# Editing a nanobody against an archaeal HEAT repeat protein

The target is a HEAT repeat domain-containing protein from Candidatus Micrarchaeota, possibly just one domain of it.

Target sequence: MSSAIGLKKDKLTAELKDADKRIKLARKGDYIALLKFIDNNSVSPEDKYSSILELLKITNSRQVGFRGLEYLISCINSKYSEEERMDRMRTMLKEIISQQLNSPMVRKAALAELETIG

Starting nanobody: QVQLVESGGSLVQPGGSLRLSCAASGRTLSILAVGWFRQAPGKEREFVAAIAWLSGSTNYADSAKGRFTLSRDNTKNTVYLQMNSLKPDDTAVYYCAAGRNIFNVRDEEQYDYWGQGTQVTVSS

The site is helical. The nanobody's CDR2 loop hydrogen-bonds to target Glu70, CDR3 lies against the stretch from Arg67 to Ser78, and CDR1 reaches Ile73, Ser74 and Thr116. Numbering is sequential along each chain, not by an antibody scheme.

All structures and binding changes here are computed, not measured. Each mutant is made from, and compared with, the incumbent: the best design so far.

## Mutant 1: I31F

I31F scores below the starting design. Binder Ile31, in CDR1, has no consistent contact to lose, so contacts do not explain why the model cannot reliably place the mutant.

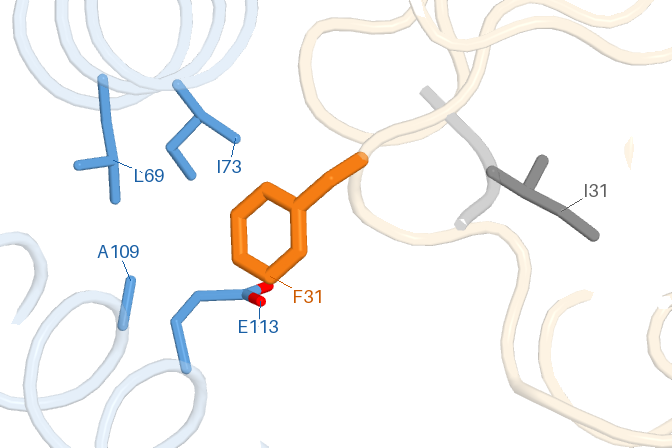
I31F with target Leu69, Ile73 and Glu113; close-ups show old side chains gray, new ones orange and target residues blue. The close-ups each come from a single predicted structure, whose polar contacts are dashed; only those that persist from model to model count as bonds in the text.

## Mutant 2: S30R, S57Y, R100Q

Together, S30R, S57Y and R100Q are predicted to stabilize the complex, and all are carried forward. In CDR2, Ser57 only grazes target Tyr31, whereas the larger Tyr57 rests against target Leu35 and Arg67. In CDR3, Gln100 keeps the backbone hydrogen bond to target Asn77 and removes a positive charge near target Arg85, although binder Arg30 introduces another. Better packing may contribute, but no edit is isolated.

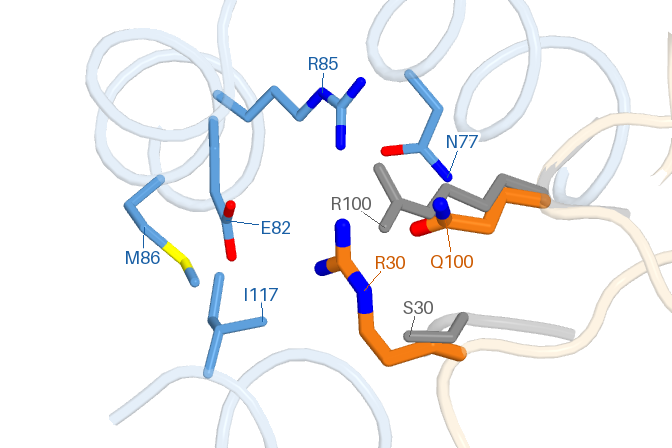
R100Q and S30R with target Asn77, Glu82 and Arg85.

## Mutant 3: R30Y, Y57V

R30Y with Y57V is inferior by the score. Binder Tyr30 replaces the charge near target Arg85 with packing against Met86, while binder Val57 meets target Tyr31 instead of Leu35 and Arg67. Losing the ring at 57 may outweigh any electrostatic relief.

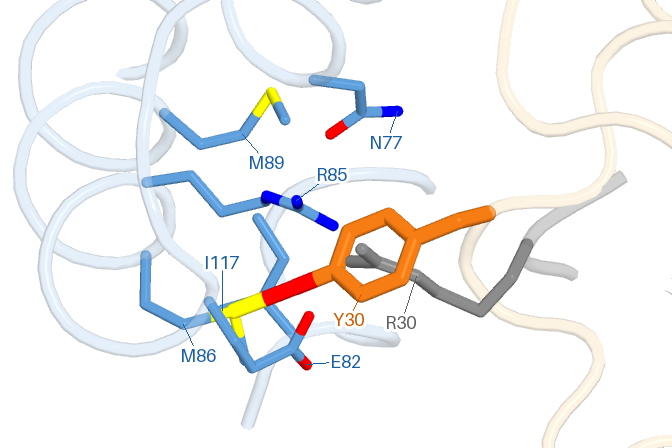
R30Y with target Arg85 and Met86.

## Mutant 4: R30E, I102L, F103A

The combination of R30E, I102L and F103A is predicted to be harmful. Binder Ile102 and Phe103 normally cover target Glu70, Tyr71 and their neighbours. The mutant sits differently, with their replacements merely brushing the area around target Leu111 and Glu115, and binder Glu30 against target Arg62. This suggests that the hydrophobic CDR3 tip helps locate the site.

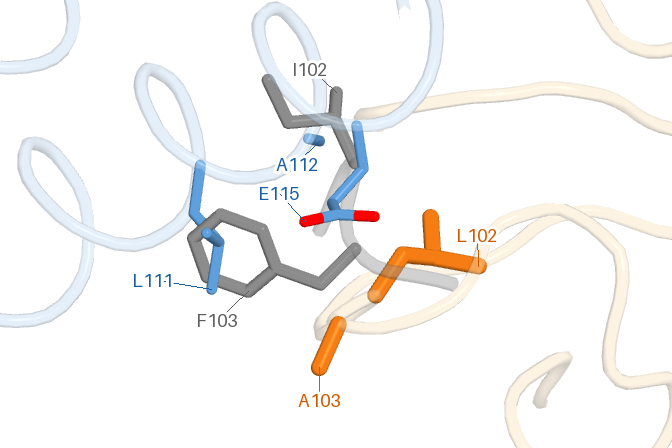
I102L and F103A with target Leu111, Ala112 and Glu115.

## Mutant 5: L54M, S55W, Y57W

L54M, S55W and Y57W make the nanobody far less likely to bind, by the model. In the incumbent, Leu54 and Ser55 both hydrogen-bond to target Glu70. The edits remove the serine hydroxyl and probably crowd CDR2, and no reliable arrangement emerges.

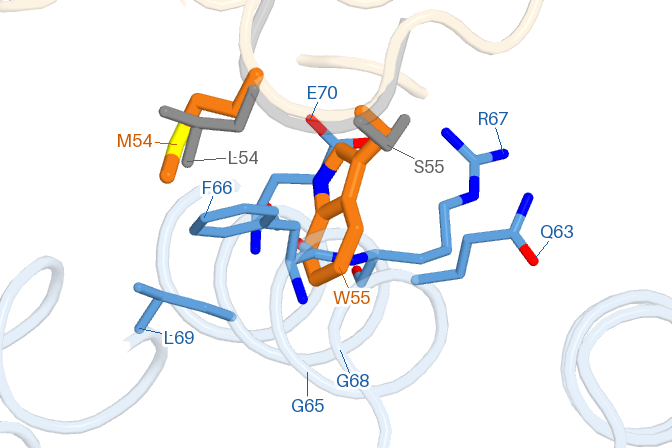
S55W and L54M with target Phe66, Arg67 and Glu70.

## Mutant 6: L54P, I102L

L54P with I102L scores far below the incumbent. The original residues make backbone hydrogen bonds to target Glu70 and Ser74, respectively. Proline lacks an amide hydrogen and may disrupt the first, but the mutant's placement is too uncertain to tell.

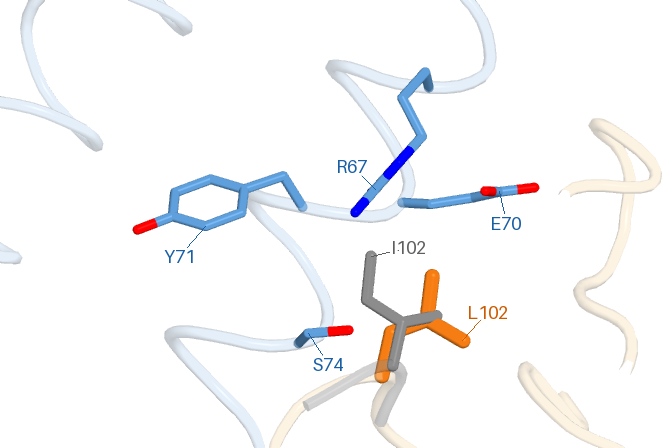
I102L with target Glu70, Tyr71 and Ser74.

## Mutant 7: N101Y

N101Y is predicted to destabilize the complex greatly. Binder Asn101 lies against target Ser74, and with tyrosine there the model settles on no clear interface. The ring probably needs more room than this part of CDR3 has.

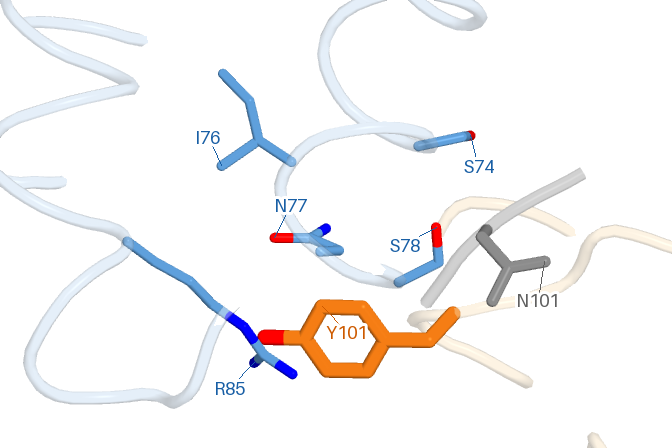
N101Y with target Ser74, Asn77 and Ser78.

## Mutant 8: N101S

N101S is predicted to be harmless, scoring about level with the incumbent, which stays. Binder Ser101 only skims target Ser74 and Ser78, so asparagine's closer packing seems dispensable here. Small, polar side chains appear to suit this position.

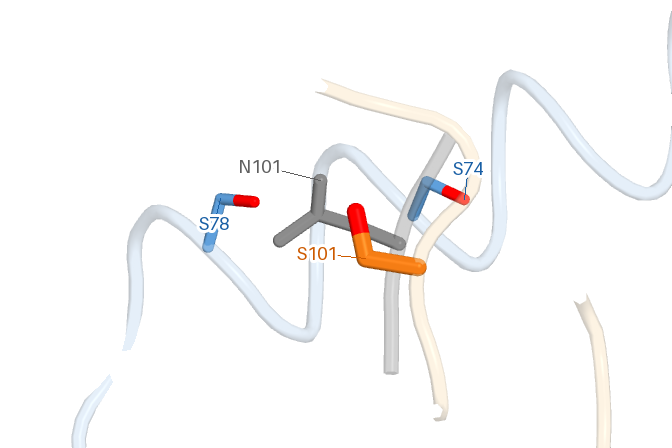
N101S with target Ser74 and Ser78.

## Mutant 9: L54N, Y57D

By the score, L54N with Y57D is far inferior. Polar groups replace the CDR2 side chains that lean on target Glu70, Leu35 and Arg67, and docking becomes uncertain. Lost nonpolar surface is a plausible cause, and any attraction between aspartate and target Arg67 fails to compensate.

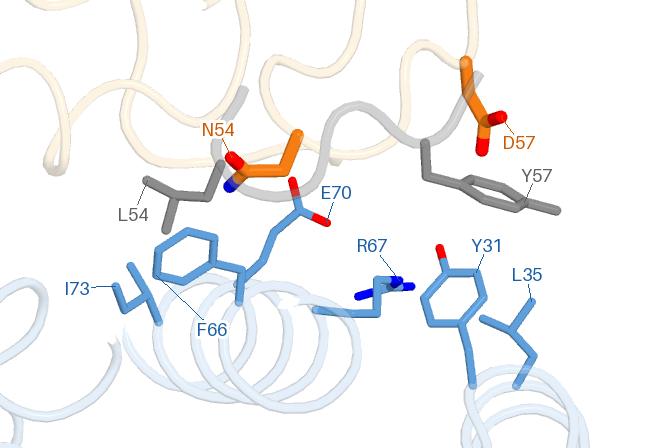
L54N and Y57D with target Leu35, Arg67 and Glu70.

## Mutant 10: L32S, L54T

Pairing L32S with L54T is predicted to be very harmful. Binder Leu32 covers target Ile73 and Ser74, while binder Leu54 meets target Glu70. Smaller, more polar replacements probably thin the packing of both loops, though no dependable structure is available to show it.

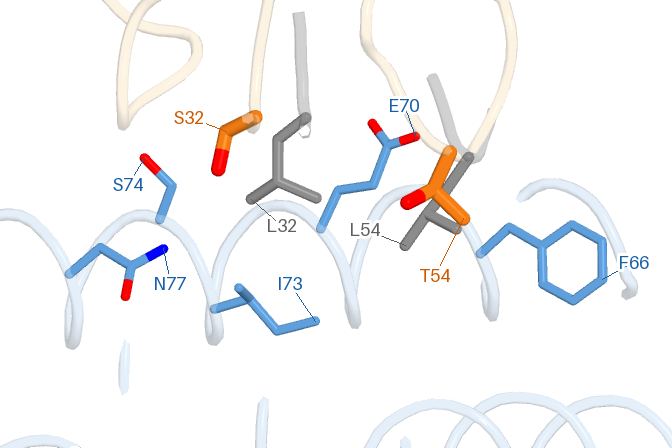
L54T and L32S with target Glu70, Ile73 and Ser74.

## Mutant 11: L32I, S55Q

With L32I and S55Q, the nanobody is much less likely to bind, by the model, and its position is unresolved. Glutamine may be too long to reproduce binder Ser55's hydrogen bond to target Glu70. Isoleucine's different branching could also disturb packing against target Ile73.

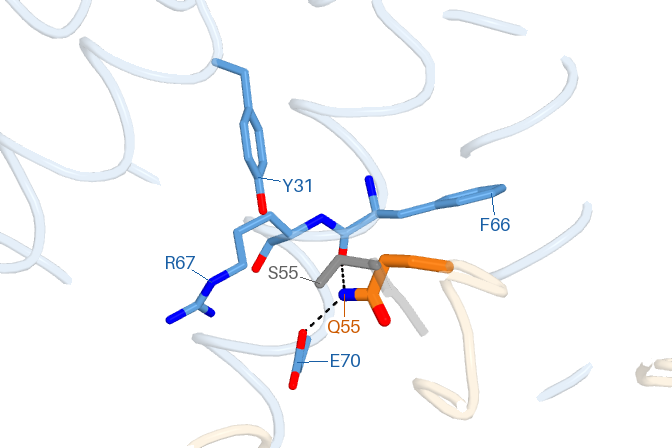
S55Q with target Phe66, Arg67 and Glu70.

## Mutant 12: I102P, F103Q

I102P and F103Q together are predicted to destabilize the complex severely. Both original residues press against target Tyr71. Constraining the CDR3 backbone while replacing its aromatic ring with an amide probably dismantles that patch, and no convincing interface replaces it.

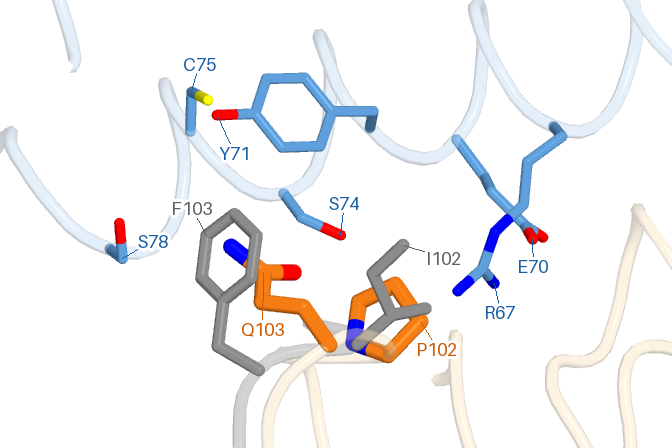
F103Q and I102P with target Glu70, Tyr71 and Cys75.

## Mutant 13: I31F

I31F, now alongside the edits of mutant 2, scores above the incumbent and is carried forward. Neither isoleucine nor phenylalanine holds a consistent target contact here, so direct contacts do not explain the gain. The contrast with mutant 1 shows that an edit's predicted effect can depend on the surrounding sequence.

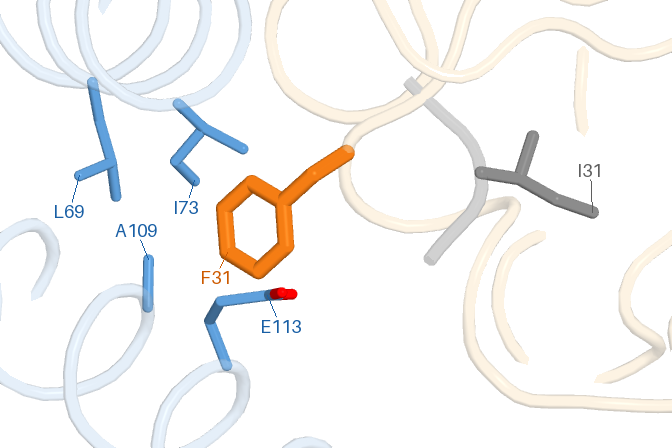
I31F with target Leu69, Ile73, Ala109 and Glu113.

## Mutant 14: I102M

I102M is inferior by the score. Binder Met102 retains the contact with target Glu70 and the backbone hydrogen bond to Ser74, but leaves Tyr71. Binder Ser55 also loses its backbone hydrogen bond to target Glu70, suggesting that part of the cost falls on the neighbouring loop.

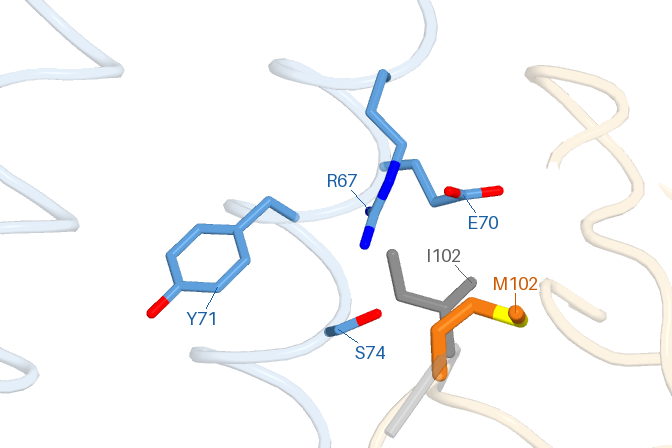
I102M with target Glu70, Tyr71 and Ser74.

## Mutant 15: F31S, A52P, Y57S

The mutant carrying F31S, A52P and Y57S scores far below the incumbent and cannot be placed reliably. It loses two rings, including the one against target Leu35 and Arg67. Binder Ala52 only grazes target Arg67 and Glu70, but proline there could reshape CDR2.

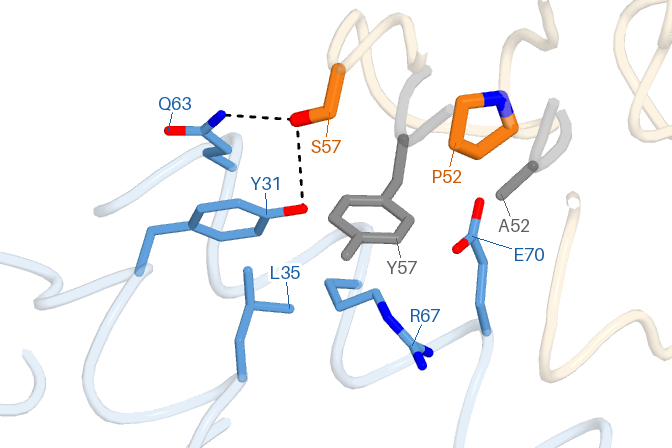
Y57S and A52P with target Leu35, Arg67 and Glu70.

## Mutant 16: R27N, S55R, I102P

R27N, S55R and I102P are jointly predicted to be harmful. In a changed orientation, binder Arg55 forms salt bridges with target Glu70 and Glu113. However, binder position 27 loses target Thr116, and position 102 loses its backbone hydrogen bond to target Ser74. New salt bridges do not guarantee a better interface.

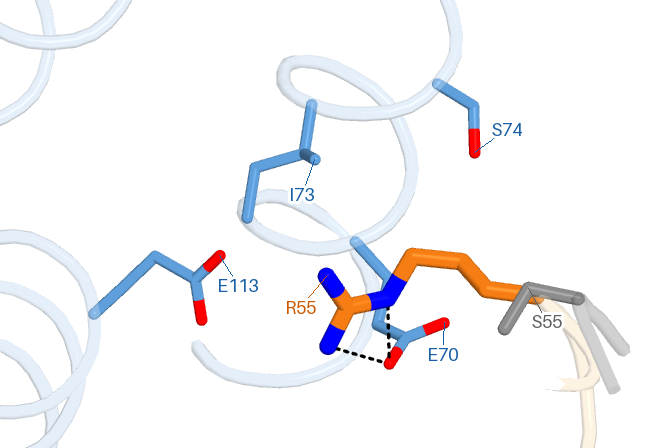
S55R with target Glu70, Ile73 and Glu113.

## Mutant 17: R30G, L54F

R30G with L54F is far inferior by the score, and the resulting geometry is uncertain. Phenylalanine may not fit where binder Leu54 meets target Leu69 and Glu70. Binder Arg30 has no consistent contact in this incumbent, but glycine could loosen CDR1.

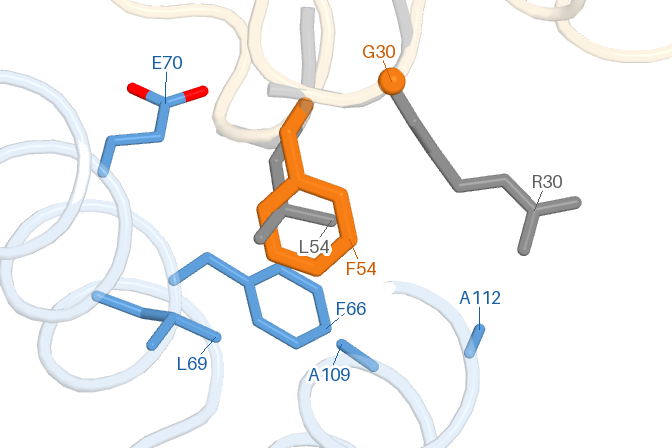
L54F and R30G with target Leu69, Glu70 and Ala112.

## Mutant 18: L32Y, I102M

L32Y with I102M is predicted to stabilize the complex greatly, and both edits are kept. Binder Met102 trades target Tyr71 for Ile73, stays against Glu70, and makes backbone hydrogen bonds to Arg67 as well as Ser74. Elsewhere, binder Arg27 gains a salt bridge to target Glu113, Phe31 meets target Glu70, and Asn101 hydrogen-bonds to target Ser78, while CDR2 gives up some packing.

Only Tyr32 separates this design from mutant 14, so it makes the difference when Met102 is present. Like Leu32 in the preceding incumbent, it has no consistent target contact, so it may act by repositioning the loops.

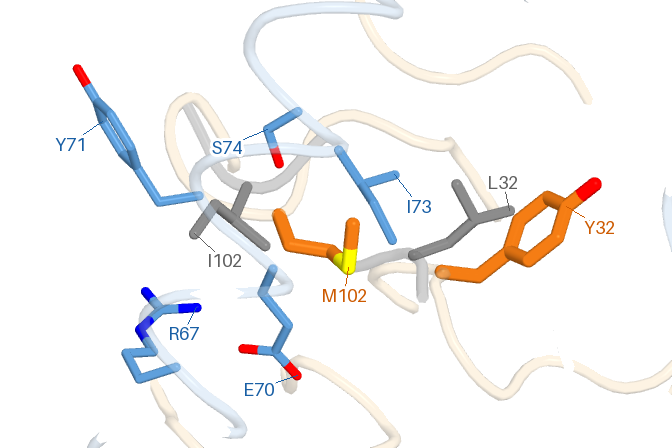
I102M and L32Y with target Arg67, Glu70, Ile73 and Ser74.

## The resulting design

Mutant 18 is the overall best and scores far above the start, with a confidently predicted interface. It carries S30R, I31F, L32Y, S57Y, R100Q and I102M.

Final sequence: QVQLVESGGSLVQPGGSLRLSCAASGRTLRFYAVGWFRQAPGKEREFVAAIAWLSGYTNYADSAKGRFTLSRDNTKNTVYLQMNSLKPDDTAVYYCAAGQNMFNVRDEEQYDYWGQGTQVTVSS

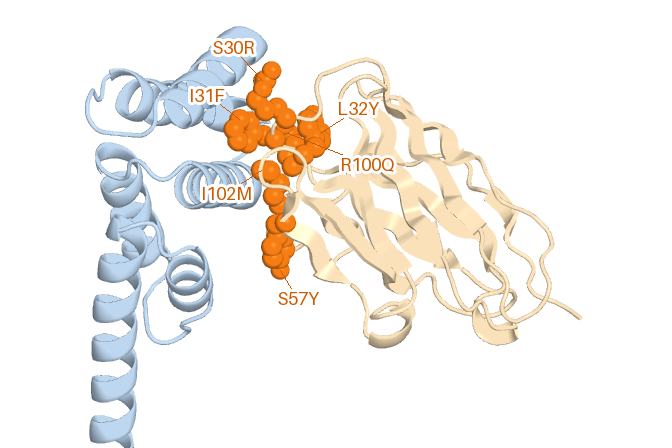
The final complex, with the target pale blue, the binder pale orange and side chains that differ from the start as orange spheres.

## What this target wants from a binder

The predictions favor hydrogen bonds along the target helix bearing Glu70, Ser74, Asn77 and Ser78, supplied by binder Ser55, Asn101 and backbone interactions at 100 and 102. Small polar side chains appear best at 55 and 101, and neutral glutamine serves at 100.

Around these bonds, they favor hydrophobic or aromatic binder residues: Phe31 and Met102 against target Ile73, Leu54 against target Phe66, Tyr57 against target Arg67, and Phe103 against target Ile38 and Tyr71. Binder Arg27 and Arg30 complement target Glu113. Methionine at 102 is favored only in company with Tyr32.

The predictions argue against a bulky ring at 101. Less certainly, because these edits come in combinations, they also argue against large residues at 55, replacing Leu54, removing the rings at 57 and 103, and proline in CDR2 or CDR3.